Substitutions in a nanobody against a DUF2141 protein

The target is a DUF2141 domain-containing protein from Roseobacteraceae, possibly a single domain of it: MNKLFALTLFGAVLPLGALAEGVTLTVEGLRNDRGEVLVAVFDQAEAFDRLDFDKVVDFAEIPAHMGQVVHQFRALTSGPYAIFLFHDENSDQDLNFEGTTLLEGLGASGAANSGDDPDFSAASFPSGPVRIKVHYEE

The starting nanobody, numbered sequentially like the target, is: QVQLQESGGGLVQAGGSLRLSCAASGTIDSILLMGWYRQAPGKEREFVATINVLGTTNYADSVKGRFTISRDNAKNTVYLQMNSLKPEDTAVYYCAVLKGFDPPSVYWGQGTQVTVSS

Predicted starting complex, target first:
């Protein structure tokens, strides 16, 4: 029956990516399972460049797991977006410092290497998948 | 590079007030922490107050209740309101900015003198 064969071929056109409307965030390099990853999403250059958390377009608290976690921002379909995030290991919903030493790991879209500090232009991406590595101060 | 411009230091009588300002300019993206440190003659530089990117403030015990740190994100400027000043507060006050991540880069101002007369 031609319909049965067509349904079999139809299955081959359903990639897992078709379920990822909006932004699919993969957070990599998490050093333990403690706390959450706090994620701030921006769609305005000035807000991202200044890290003005009053102007985020979306926010997430993602349970941390060693290695990586994945999160979907299904409503973020327009873009461009930029992301800043940090690993809140003690669940106090804050960036903790000892003097000028950052105690949490952090990441941003467009920060491919240690020492990267992207502005919105370098950090921005259209809707869809994004991968962000968390960096910790040694 | 971040350039820090401090202002508002000076001579004041004990019990008086001063307001320090520090404007950050240059490559000012990803500022994670802004703050004030001070150094009295013959002493080590000490922490005074910080405000992080989330708006959380921290103060040295010696200034709690008397000093207030705030920031204006649109101007990338940090302020230190210093009330009920004591001769022990006499020092050079340094603005500090931490930007980026791994490793973060710390930038310092040139310092502004605060002198509290008894």

All structures and binding outcomes here are computer predictions, not measurements.

Candidate 1 combines p.Asn52His in CDR2 with p.Pro104Lys in CDR3. The binder's Asn52 hydrogen-bonds to target Asp94 and the Leu95 backbone and rests against Phe97, while Pro104 lies against target Glu137. The pair is computed to be unfavorable, so the starting design remains the incumbent, the best so far. No reliable binding pose emerges, and neither substitution can be singled out.

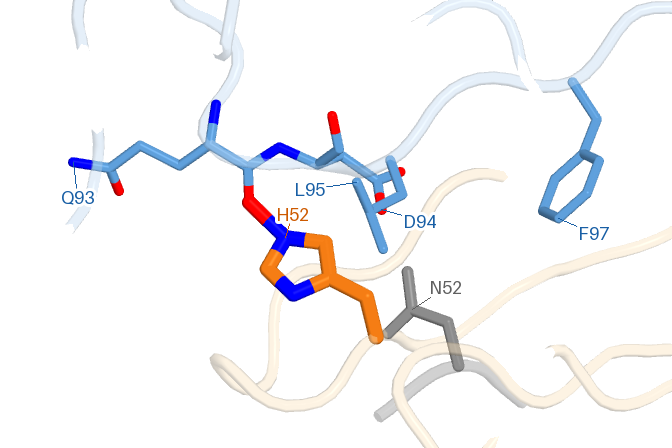
The p.Asn52His site beside target Asp94, Leu95 and Phe97, with the old side chain gray, the new one orange and target residues blue. Dashes in these pictures mark polar contacts in a single prediction; some don't hold up in repeat predictions, and the text doesn't count them.

Candidate 2 carries p.Leu54Phe in CDR2 and p.Asp102Asn in CDR3. Leu54 sits against target Phe53, Phe86 and Asp94; Asp102 hydrogen-bonds to target Ser114 and Gly115 and touches His135. Together they are expected to enhance affinity greatly, and both enter the incumbent. Phe54 additionally reaches target Leu95, while Asn102 keeps the Gly115 bond and bonds to His135 and the Ala111 and Asn113 backbones. Fuller hydrophobic packing and a neutral hydrogen-bond donor may both contribute.

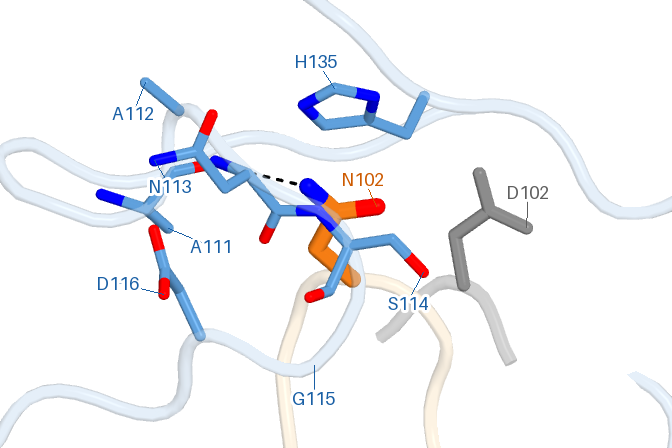
The p.Asp102Asn site with target Ala111 through Asp116 and His135.

Candidate 3 introduces p.Leu98Glu in CDR3, where the leucine leans on target Phe97. This is computed to be strongly unfavorable and is dropped. The nanobody binds in a different pose, with Glu98 near the like charges of target Asp52 and Asp54. A carboxylate is probably a poor partner for the Phe97 ring on this acidic target.

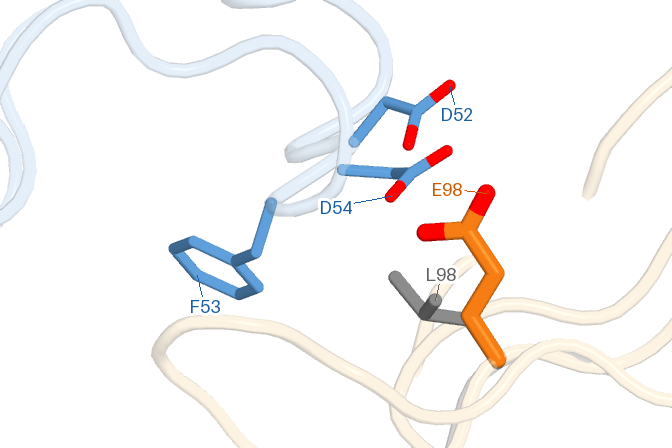
The p.Leu98Glu site near target Asp52, Phe53 and Asp54, with the old binder laid onto the new pose.

Candidate 4 pairs p.Ile31Val in CDR1 with p.Pro104Lys. Ile31 only grazes target Leu51, and Pro104 now just brushes target Leu102, Leu106 and Glu137. A large reduction in affinity is expected, and neither is kept. The pose shifts, Val31 skims target Leu95 and Phe97, Lys104 finds no stable partner, and binder Ser30 and Asn102 lose hydrogen bonds. Such light original contacts explain little, though either residue might support its loop's shape.

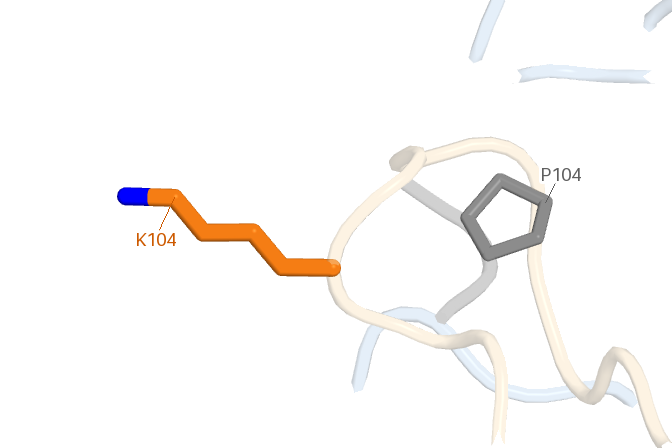
The p.Pro104Lys site, with the old binder laid onto the new pose and no target residue close enough to draw.

Candidate 5 makes p.Phe101Met in CDR3. The phenylalanine nestles among target Phe48, Leu51, Phe84, Leu106, Ala108 and Pro118. Affinity is expected to stay about the same, so Phe101 remains. Methionine retains Leu51, Phe84 and Ala108, suggesting that a long, flexible hydrophobic chain can stand in for the ring.

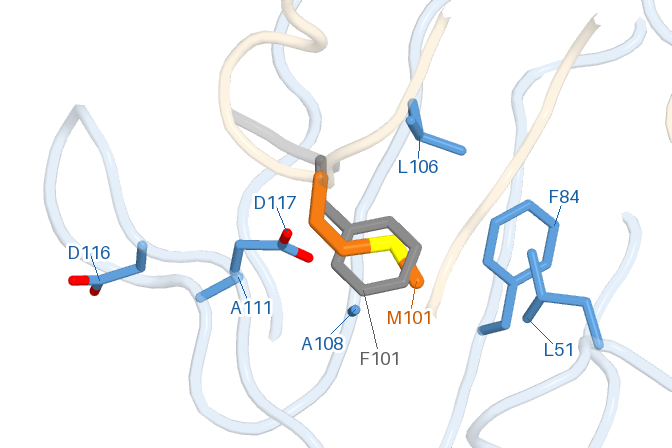
The p.Phe101Met site among target Leu51, Phe84, Leu106 and Ala108.

Candidate 6 is p.Gly100Leu, at a CDR3 glycine in marginal contact with target Asp117. The substitution is computed to be highly unfavorable, and the incumbent stands. No dependable pose is found. There may be no room for a side chain here, or the loop may need backbone angles that glycine adopts most easily.

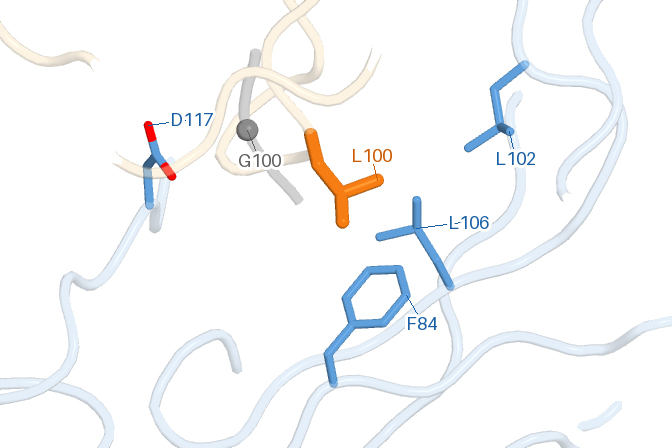
The p.Gly100Leu variant laid onto the earlier design's pose, with target Phe84, Leu102, Leu106 and Asp117.

Candidate 7 puts p.Leu98Tyr at the binder position that rests on target Phe97. It is computed to be roughly neutral and is not retained. Tyrosine keeps Phe97, reaches target Thr100 and Leu102, and hydrogen-bonds to Glu137. Taken with the glutamate result, this suggests that a nonpolar surface against Phe97 matters, while extra contacts need not add anything.

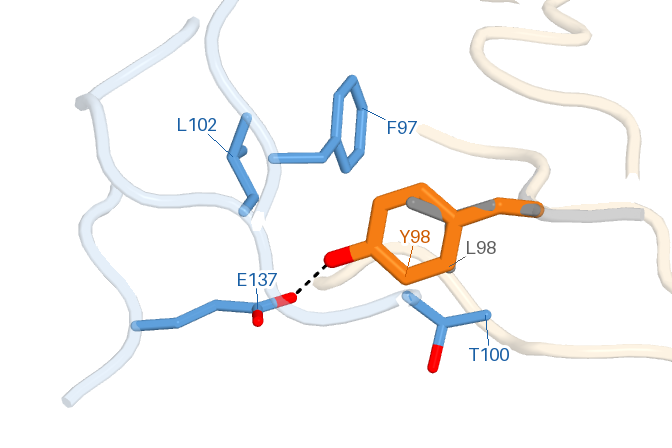
The p.Leu98Tyr site with target Phe97, Thr100, Leu102 and Glu137.

Candidate 8 brings p.Val106Gln to CDR3, where the valine touches target Thr100. It is expected to enhance affinity and joins the incumbent. Glutamine preserves the contact and adds a hydrogen bond to Thr100. A polar side chain may suit this threonine better than a purely hydrophobic one, though the bond itself need not be the cause.

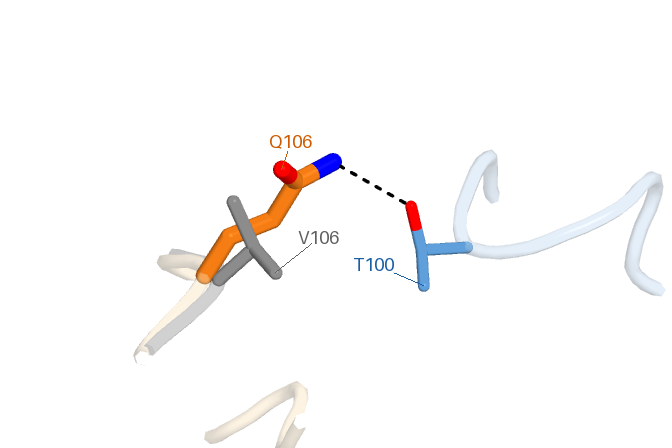
The p.Val106Gln site beside target Thr100.

Candidate 9 applies p.Phe54Lys to the CDR2 ring lying against target Phe53, Phe86, Asp94 and Leu95. The computed effect is strongly unfavorable, and Phe54 stays. Lysine holds on to Phe53 alone and hydrogen-bonds to the target's Gln93 backbone, while binder Thr56 loses its packing against Asp94. The new bond apparently cannot repay the lost hydrophobic contact.

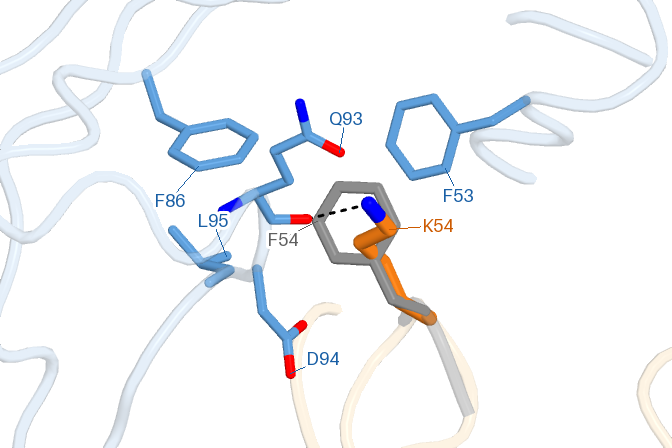
The p.Phe54Lys site with target Phe53, Phe86, Gln93, Asp94 and Leu95.

Candidate 10 tests p.Asp29Asn in CDR1. The aspartate touches target Asp49 and lies near the like charge of Asp117. Enhanced affinity is expected, and this candidate becomes the incumbent. Asn29 touches Asp49 and Asp119 and hydrogen-bonds to the Asp117 side chain and the Asp117 and Pro118 backbones. The amide probably relieves repulsion while supplying a donor of nearly the same shape.

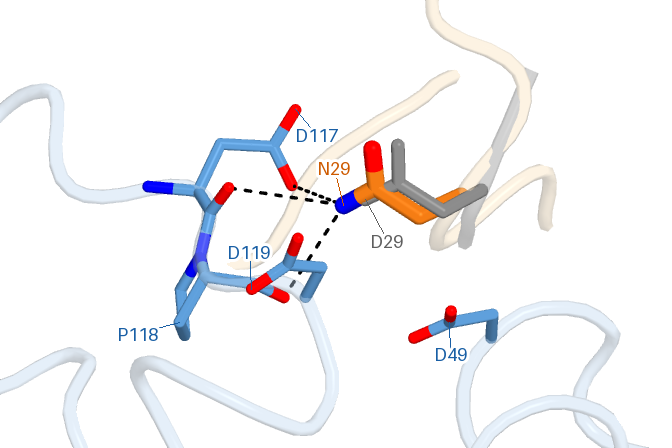
The p.Asp29Asn site with target Asp49, Asp117, Pro118 and Asp119.

Candidate 11 restores the starting residue through p.Asn102Asp. Asn102 hydrogen-bonds to target His135 and to the backbones of Ala111, Ala112, Asn113 and Gly115. The reversal is expected to reduce affinity, so asparagine is kept. Aspartate maintains the Gly115 and His135 bonds but loses the others, plausibly because a carboxylate cannot donate to backbone carbonyls. This supports a share for Asn102 in candidate 2's gain.

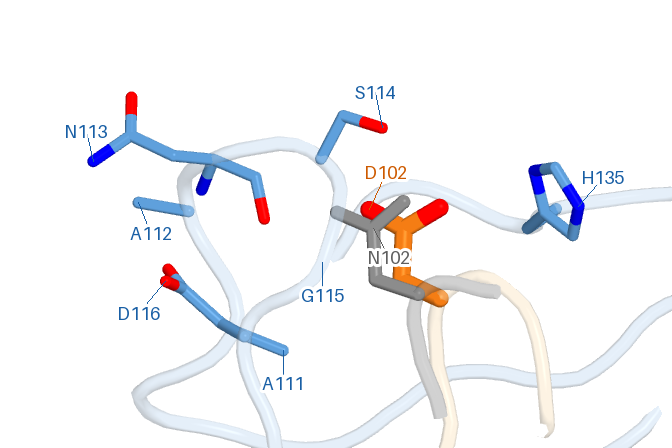
The p.Asn102Asp site with target Ala111 through Asp116 and His135.

Candidate 12 makes p.Gln106Thr, replacing the glutamine that touches and hydrogen-bonds to target Thr100. No real change in affinity is expected, and Gln106 remains. Threonine keeps the contact without the bond, so that bond seems dispensable. Polarity may be the shared advantage over valine, but the contacts do not settle this.

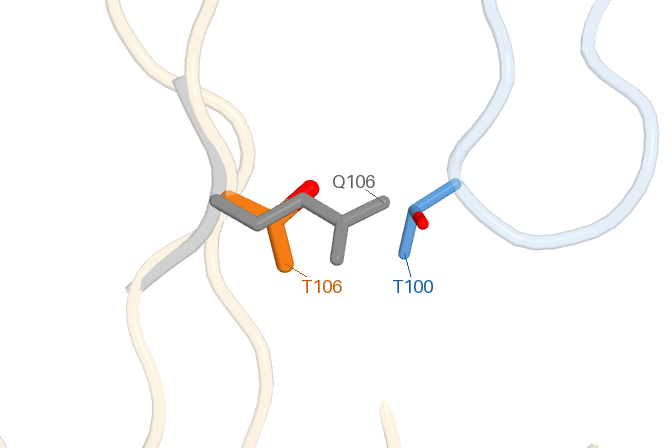
The p.Gln106Thr site beside target Thr100.

Candidate 13 carries p.Phe101Ala. In the incumbent, the ring meets target Phe48, Leu51, Phe84, Leu106, Ala108, Ala111 and Pro118. This is expected to reduce affinity sharply and is set aside. Alanine reaches only Leu106, and binder Leu33 and Phe47 lose contact with target Thr100 and Gly99, respectively. Unlike methionine, a methyl group presumably leaves the hydrophobic pocket largely empty.

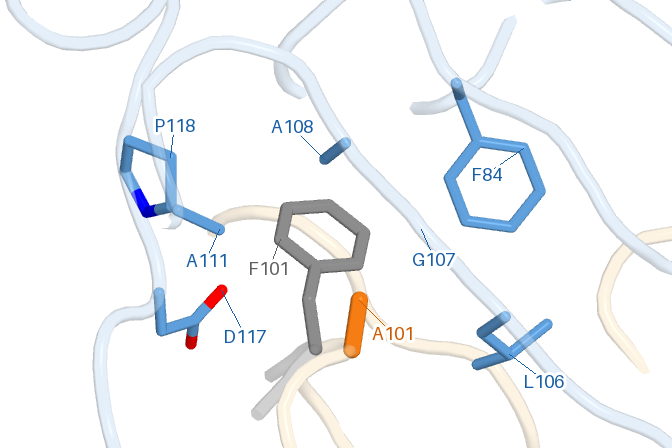
The p.Phe101Ala site with target Phe84, Leu106, Ala108, Ala111 and Pro118.

Candidate 14 joins p.Leu32Trp in CDR1 to p.Phe54Tyr. Leu32 contacts target Phe84 and Leu106, and Phe54 contacts target Phe53, Phe86, Asp94 and Leu95. The combination is computed to be very unfavorable, leaving the incumbent in place. Tyr54 has the same partners and Trp32 adds Leu51 and Leu95, but binder Phe101 loses target Phe48 and Leu51, and binder Asn73 loses its bond to Arg50. Tryptophan may crowd Phe101, although a cost from the tyrosine hydroxyl cannot be excluded.

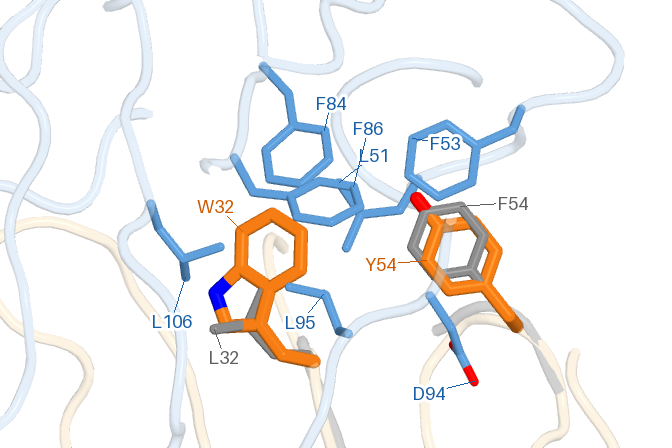
The p.Leu32Trp and p.Phe54Tyr sites with target Leu51, Phe53, Phe84, Phe86, Asp94, Leu95 and Leu106.

Candidate 15 combines p.Asn29Tyr and p.Ser30Lys in CDR1. Asn29 hydrogen-bonds to target Asp117 and Pro118, and Ser30 to Asp117 and the Asp49 backbone. Reduced affinity is expected, and both are discarded. Lys30 forms a salt bridge with Asp117, but Tyr29 only packs against Asp49 and Asp119, and binder Leu32 and Phe101 lose target Phe84 and Phe48, respectively. These losses may outweigh the charge pairing; the substitutions' separate effects are unknown.

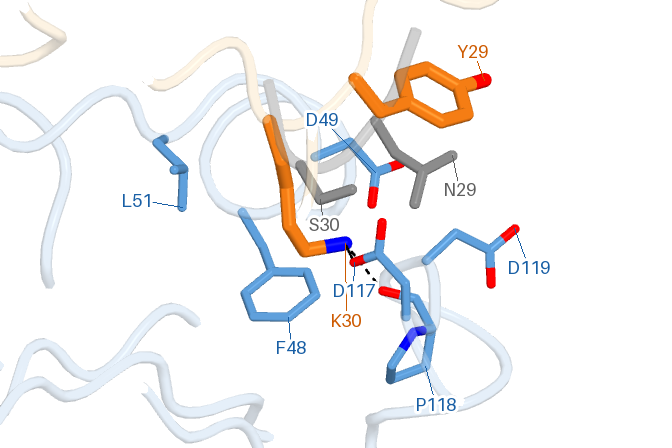
The p.Asn29Tyr and p.Ser30Lys sites with target Phe48, Asp49, Leu51, Asp117, Pro118 and Asp119.

Candidate 16 pairs p.Leu32Asn with p.Phe101Leu. Both original residues touch target Phe84 and Leu106, with Phe101 extending across the surrounding pocket. The pair is computed to be strongly unfavorable and is not adopted. Asn32 touches only target Phe97, and Leu101 only Leu106, Gly107 and Ala108, so neither reaches Phe84. Poorer hydrophobic coverage is the likely reason, though it cannot be pinned on either substitution.

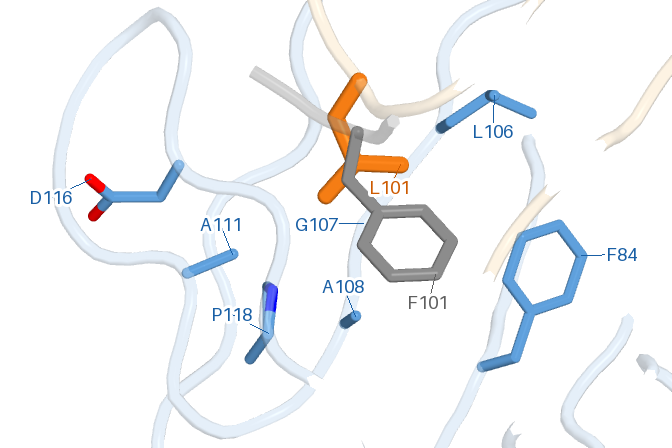
The p.Phe101Leu site with target Phe84, Leu106, Gly107 and Ala108.

The best design overall is candidate 10, which carries p.Asp29Asn, p.Leu54Phe, p.Asp102Asn and p.Val106Gln. It has a confidently predicted interface and is expected to enhance affinity greatly over the start. Its sequence is: QVQLQESGGGLVQAGGSLRLSCAASGTINSILLMGWYRQAPGKEREFVATINVFGTTNYADSVKGRFTISRDNAKNTVYLQMNSLKPEDTAVYYCAVLKGFNPPSQYWGQGTQVTVSS

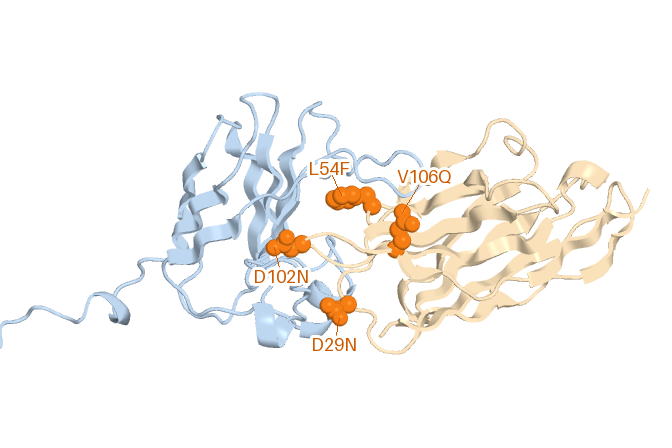
The final complex, with the target pale blue, the binder pale orange and side chains that differ from the start as orange spheres.

The predictions favor hydrophobic side chains over the target's nonpolar patches. Binder position 101 needs the reach of phenylalanine or methionine in the pocket around target Leu51, Phe84 and Ala108, with Leu32 alongside. Phenylalanine suits binder position 54, against target Phe53 and Phe86, and leucine or tyrosine suits position 98, against Phe97.

Around these patches, the predictions favor neutral polar groups: binder Asn29 beside target Asp117, Asn102 along the target backbone from Ala111 to Asn113, and glutamine or threonine at binder position 106 beside Thr100. The final design also retains binder Asn52 and Thr56 bonding to target Asp94, and Lys99 pairing with Asp117.

They argue against acidic residues at binder positions 29, 98 and 102, lysine at 54, alanine at 101 and leucine in place of Gly100. Binder Ser30, Ile31, Leu32, Asn52 and Pro104 were replaced only in combinations, all computed to be unfavorable, so keeping them is the cautious choice.